Substitutions in a minibinder for a Sphingomonas ACT domain-containing protein

The target is an ACT domain-containing protein from Sphingomonas.

Target sequence: MSTSLHIRADADPQTLPRILGLLSQRWLVPSLFSARRNGEMLDVHCVVPDLDAPAAAIVAAKIAQIVLVHGVQVR

Starting binder: MKLKFEYEYESDDDDDIEEVEKKVDKIFKEVKELVKKNNLEGELSASKRITRTKKGITLVATLNLDAKNISAKVALEIALLAAKLPYVV

Predicted complex (target, then binder):
Amino acid sequence: MSTSLHIRADADPQTLPRILGLLSQRWLVPSLFSARRNGEMLDVHCVVPDLDAPAAAIVAAKIAQIVLVHGVQVR
Amino acid sequence: MKLKFEYEYESDDDDDIEEVEKKVDKIFKEVKELVKKNNLEGELSASKRITRTKKGITLVATLNLDAKNISAKVALEIALLAAKLPYVV
Repeated sequence: MSTSLHIRADADPQTLPRILGLLSQRWLVPSLFSARRNGEMLDVHCVVPDLDAPAAAIVAAKIAQIVLVHGVQVR
Repeated sequence: MKLKFEYEYESDDDDDIEEVEKKVDKIFKEVKELVKKNNLEGELSASKRITRTKKGITLVATLNLDAKNISAKVALEIALLAAKLPYVV
């Protein structure tokens, strides 16, 4: 079962490295990682296989704590 | 692992668009070299589109990578390099 994370964040050079670094720290390798820049904002879509709902909530909360991140939605 | 990056840049100045295009080309080249260095099996697509109108000039850059034989370390390295694409100016 795969978890889909949708992240809205600032288009800052540190945004994607911080998100990717957090996933790496938790040994999570996404099956899909995409980013689209809309002006000063980034729309990031990340799919992580074998991530259950409790673990997905923890990961989403950690990503949302990044000051550059405006919101995270688990789907 | 699939990586998808899309970047759009707008300017009134052809010289600005040309400079951004060179930076995009450099990132595309670096990603291609890293894919080759690691003998990755898969598909890499890198494209640019420049549209000129009365309102200005738009460059859209797209990078897609679908790789099968990739370790977590290599995946992160390529992703971080490709992640520079949204920030070229």

All structures here are computed, and each change in binding reflects how a structure prediction model scores the variant's interface, not a measurement.

(1) L to Q at position 3, in the binder's first strand, leaves predicted affinity about the same. The leucine only grazes target F33, and the glutamine only grazes target V29, P30 and S31. The pose shifts, with binder K4 now hydrogen-bonding to the backbone of target S31 and binder E6 to that of F33. One strand register seems to replace another without gain, and the starting design remains the current lead.

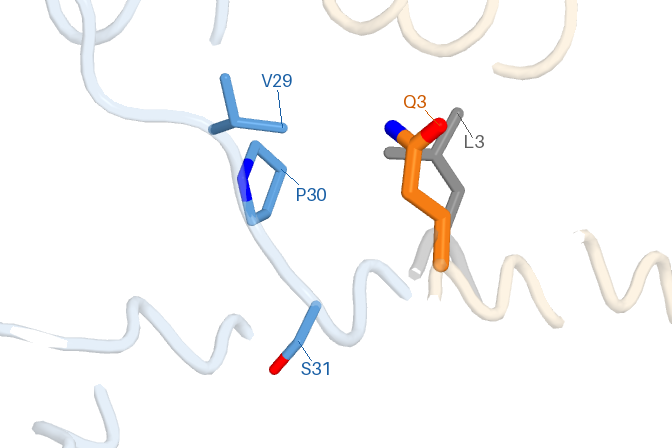
L to Q at position 3 near target V29, P30 and S31, with the old binder laid onto the new pose, the old side chain gray, the new one orange and target residues blue. Dashes in these pictures mark polar contacts in a single prediction; only those that persist from model to model count as bonds in the text.

(2) With L to I at position 3, predicted affinity decreases. Isoleucine generally suits a strand, and it makes the same faint contact with target F33 as leucine, so the contacts do not explain the loss. Leucine stays.

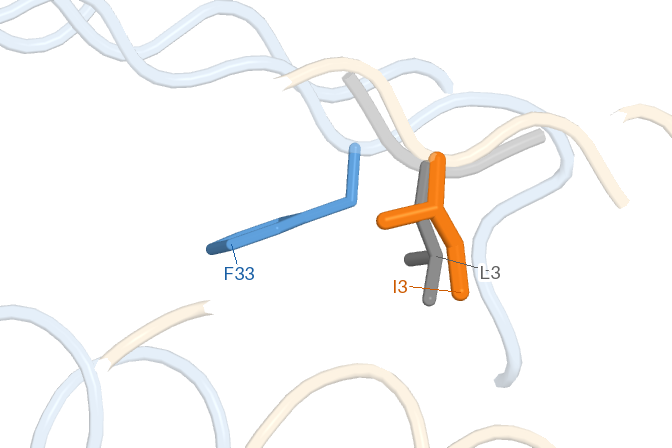
L to I at position 3, beside target F33.

(3) L to F at position 80, in the binder's second helix, makes little difference to the score. Both side chains rest on P17 and L20 of the target helix, while binder L76 loses its contact with target L20. The larger ring finds no new partner and is not kept.

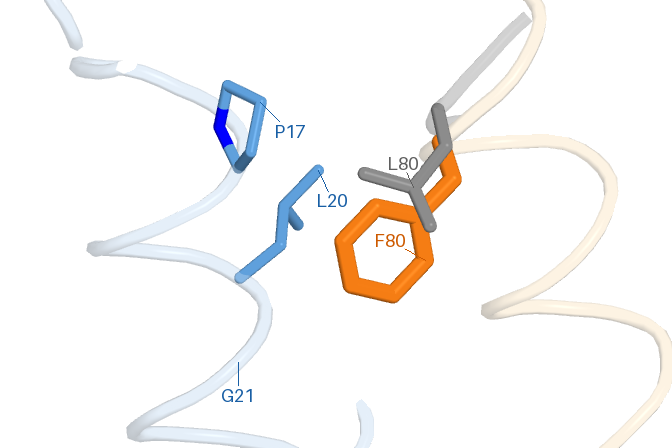
L to F at position 80, with target P17, L20 and G21.

(4) The next variant combines K to R at position 4, L to F at position 76 and Y to F at position 87, and predicted affinity increases. Binder R4 keeps the backbone hydrogen bonds to target F33 and A35 and the contact with S34, but leaves L32. On the helix, binder L76 reached only target L20, whereas F76 also covers L23, S24, L28, V29 and P30, a largely nonpolar patch. In the binder's final loop, F87 gives up the tyrosine's hydrogen bond to the target D12 backbone, stays against A11, D12 and P13, and adds R37 and L42. Broader packing may be responsible, though this variant cannot apportion the credit. It becomes the current lead.

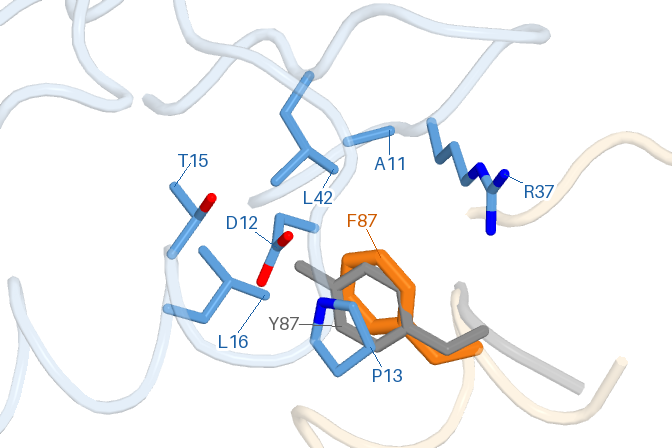
Y to F at position 87, among target A11, D12, P13, R37 and L42.

(5) When E to K at position 6, E to Q at position 8 and A to D at position 83 are made together, predicted affinity decreases sharply. The model cannot place this binder with confidence. In the current lead, binder E6 pairs with the target strand and lies against R36, E8 brushes target R37, and A83 sits on target L16. Removing two acids near arginines and forcing a charge against a leucine could each be costly. None of the three is retained.

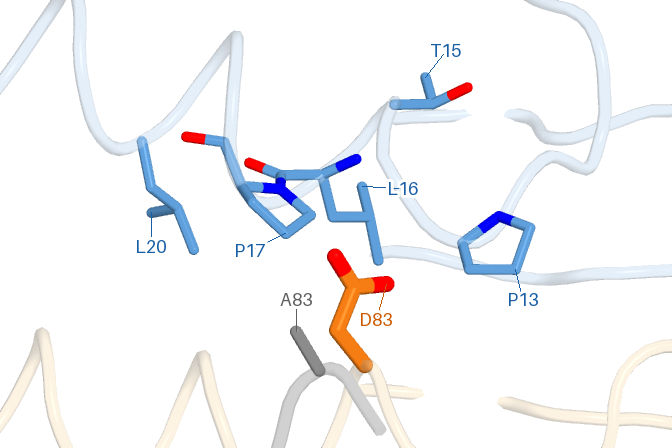
A to D at position 83 near target L16, P17 and L20, with the variant laid onto the earlier design's pose.

(6) Predicted affinity is essentially unchanged by K to E at position 73. Neither side chain at this helix position makes a lasting contact with the target, which probably explains why reversing the charge matters so little. The current lead stands.

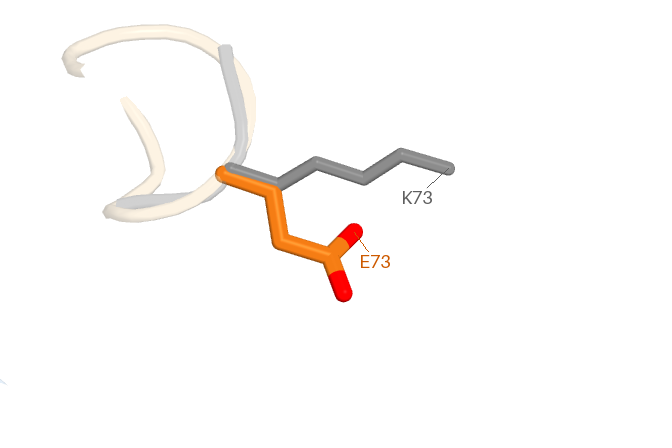
K to E at position 73, with no target residue close enough to be drawn.

(7) A to M at position 79, also in the helix, scores level with the current lead. Alanine touches only target L20, and the longer methionine reaches P30 and F33 as well. However, binder K2 loses target L32, binder F5 loses L16 and binder F76 loses P30. Gains and losses may cancel, and this variant is set aside.

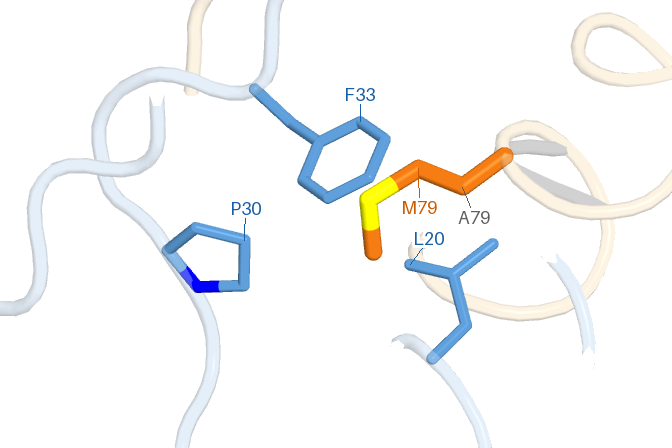
A to M at position 79, with target L20, P30 and F33.

(8) A variant with F to D at position 76, L to F at position 80 and F to Y at position 87 is inferior by the score. The short, charged D76 abandons the nonpolar patch and only skims target S24. Binder F80 holds target P17 but not L20, and Y87 regains the hydrogen bond to target D12 while losing R37 and L42. Packing thins at all three sites, so none can be singled out, and the variant is dropped.

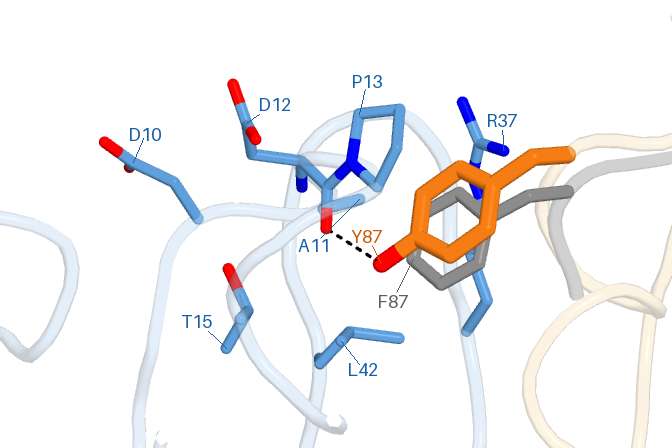
F to Y at position 87, with target A11, D12, P13, R37 and L42.

(9) F to K at position 87 decreases predicted affinity. Of the ring's partners, lysine retains only target R37, a like charge, and leaves A11, D12, P13 and L42. Binder F76 also moves off target L20 and L23 toward P17. A flexible, charged chain appears to fill this site poorly, and phenylalanine stays.

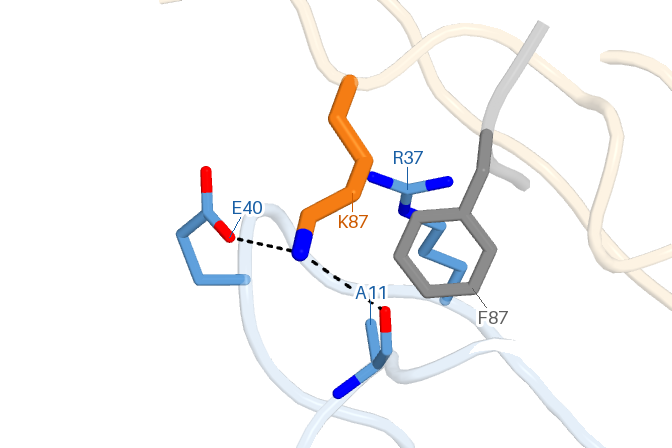
F to K at position 87 near target A11, R37 and E40, with the old binder laid onto the new pose.

(10) After F to Q at position 76, the score hardly moves. Glutamine gives up most of the ring's patch, but lies against target P17 and L20 and hydrogen-bonds to the P17 backbone. The helix contacts rearrange, with binder A75 taking up target L20 and binder A79 moving to L16. This alternative fit seems to compensate, suggesting that a ring is not essential here. The current lead keeps F76.

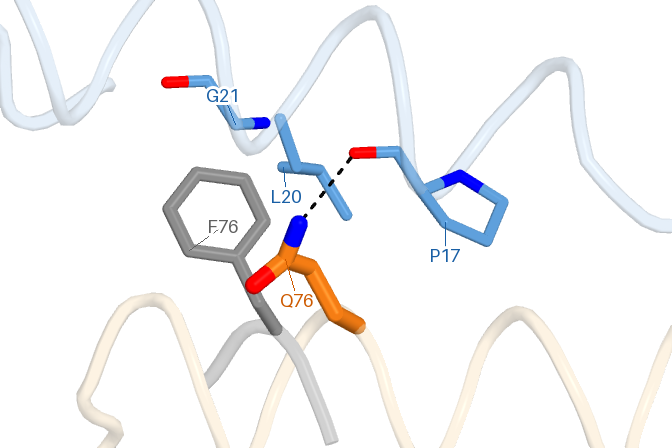
F to Q at position 76 near target P17, L20 and G21, with the old binder laid onto the new pose.

(11) R to L at position 4, F to W at position 5 and P to Y at position 86 together produce a large decrease in predicted affinity. Binder L4 and W5 keep their predecessors' contacts. In the loop, P86 met only target R37, whereas Y86 also reaches L16, A35, R36 and L42 and hydrogen-bonds to the A35 backbone. Its neighbor F87, however, loses target R37 and L42. The two enlarged side chains may crowd the space around target L16 and A35, though no substitution is tested alone. All three are discarded.

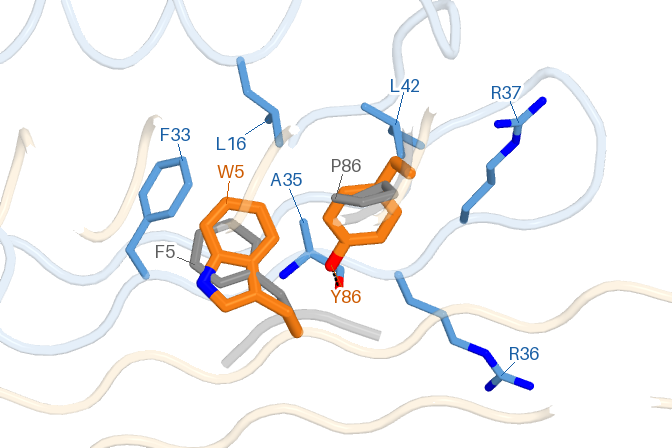
P to Y at position 86 and F to W at position 5, with target L16, F33, A35, R36, R37 and L42.

(12) Combining K to I at position 2, A to Y at position 72 and A to V at position 83 gives a variant inferior by the score. On the helix, binder Y72 adds target V29 to W27, and V83 extends from target L16 to P17, L20 and F33. On the strand, binder I2 lacks the lysine's backbone hydrogen bonds to target S31 and F33, and R4 loses its bond to A35. The extra packing may come at the expense of strand pairing, and the current lead is unchanged.

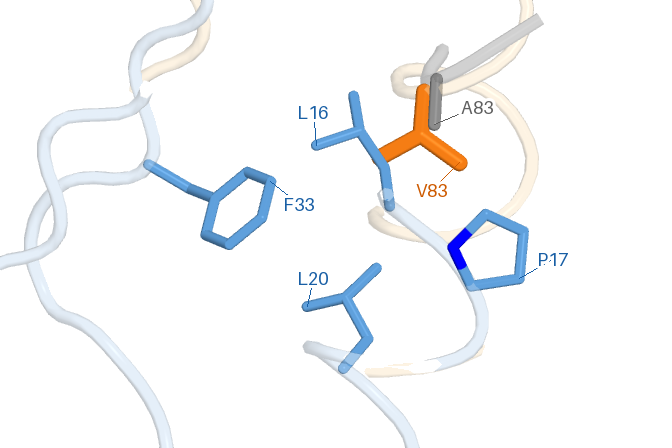
A to V at position 83, with target L16, P17, L20 and F33.

(13) Predicted affinity also decreases with A to L at position 83 alone. Leucine adds target P17 to the alanine's contact with L16, but binder K2 loses its backbone bond to target F33 and binder R4 leaves S34. As in the valine variant, bulk here coincides with looser strand pairing, perhaps because it props the binder away from the target. Alanine is retained.

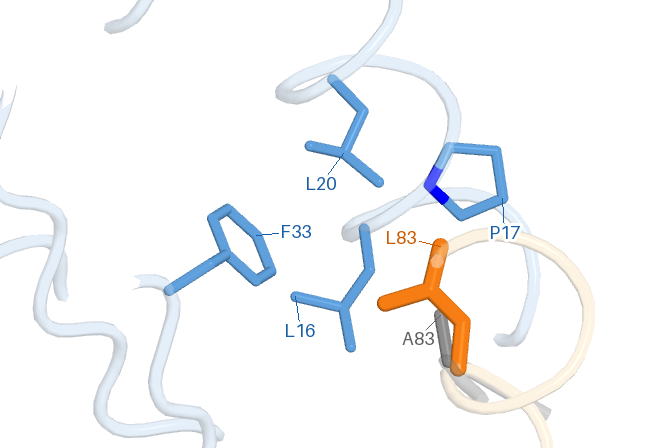
A to L at position 83, with target L16, P17, L20 and F33.

(14) F to I at position 5, in the strand, increases predicted affinity. The phenylalanine presses on target L16, F33 and A35, whereas isoleucine only lightly touches the last two, and binder L3 now settles against target F33. Lost contact does not itself explain a gain, but a smaller, strand-favoring residue may let the two proteins sit together more easily. This variant is the new current lead.

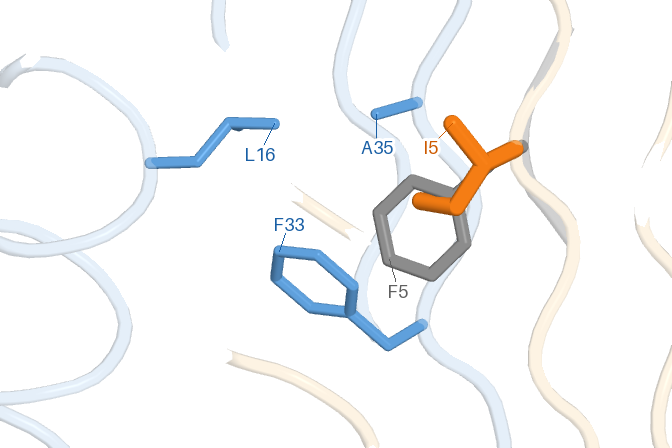
F to I at position 5, with target L16, F33 and A35.

(15) With A to Y at position 75, F to H at position 76 and F to M at position 87, the design is inferior by the score. Binder Y75 packs against target V29 and P30, where alanine scarcely reached V29. The more polar H76 keeps only target L20 and S24, and M87 loses target R37. The new helix contact may not repay what the two phenylalanines supplied, and the variant is not kept.

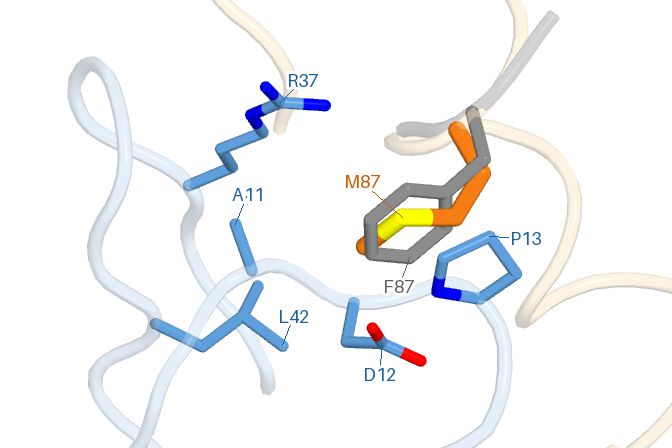
F to M at position 87, with target A11, D12, P13, R37 and L42.

(16) A to M at position 79, now made alongside I5, increases predicted affinity. Methionine again extends from target L20 to P30 and F33, and this time the only contact lost is between binder F76 and target P30. The same substitution was neutral alongside F5. Since positions 5 and 79 both approach target F33, the smaller isoleucine plausibly leaves room for methionine. The variant becomes the current lead.

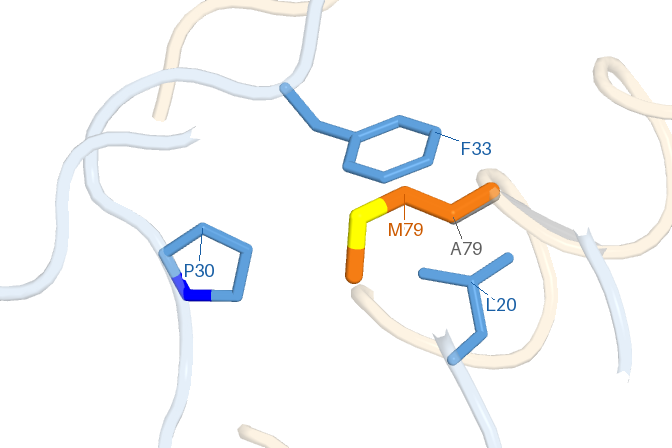
A to M at position 79, with target L20, P30 and F33.

(17) F to Y at position 87, on its own, causes a large decrease in predicted affinity. Tyrosine keeps target A11, D12 and P13 and hydrogen-bonds to the D12 backbone, but loses R37 and L42. Accommodating the hydroxyl seems to draw the ring away from packing that is worth more than the bond. This suggests that the reverse substitution contributed to the gain in variant 4. Phenylalanine stays.

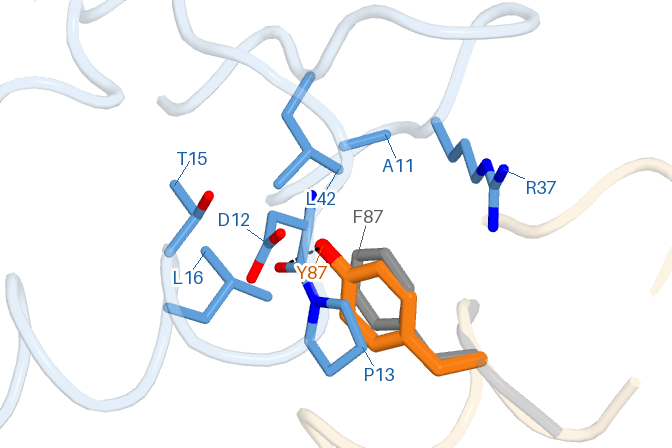
F to Y at position 87, with target A11, D12, P13, L16, R37 and L42.

The best design is variant 16, which carries R4, I5, F76, M79 and F87. It is far superior to the starting binder by the score, and its interface is predicted with confidence.

Final binder: MKLRIEYEYESDDDDDIEEVEKKVDKIFKEVKELVKKNNLEGELSASKRITRTKKGITLVATLNLDAKNISAKVAFEIMLLAAKLPFVV

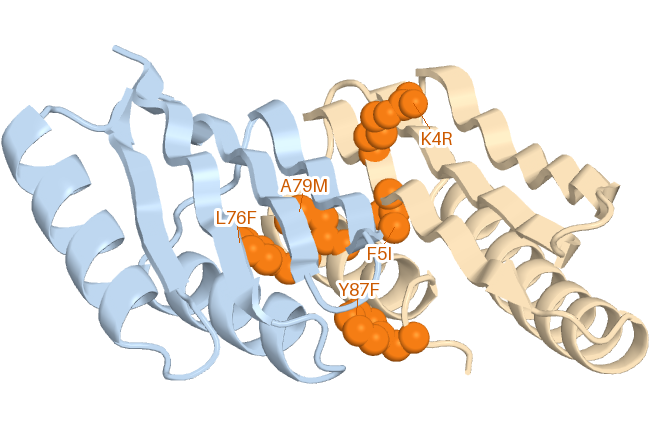
The final complex, with the target pale blue, the binder pale orange and side chains that differ from the start shown as orange spheres.

For this target, the predictions favor a binder strand whose positions 2, 4 and 6 pair through the backbone with target S31, F33, A35 and R37, with leucine at position 3 and a compact isoleucine at position 5. On the binder helix, they favor nonpolar side chains around target L20: phenylalanine at 76 (though glutamine scored similarly), leucine at 80, and methionine at 79 once position 5 is smaller. Position 83 does best as alanine against target L16. In the loop, they favor retaining P86 and a phenylalanine at 87 that spans target A11, D12, P13, R37 and L42. The clearest things to avoid are tyrosine or lysine at 87 and bulk at 83. Removing the acids near target R36 and R37, placing aspartate at 76 or 83, and enlarging positions 5 and 86 are also suspect, although these were tested only in combination.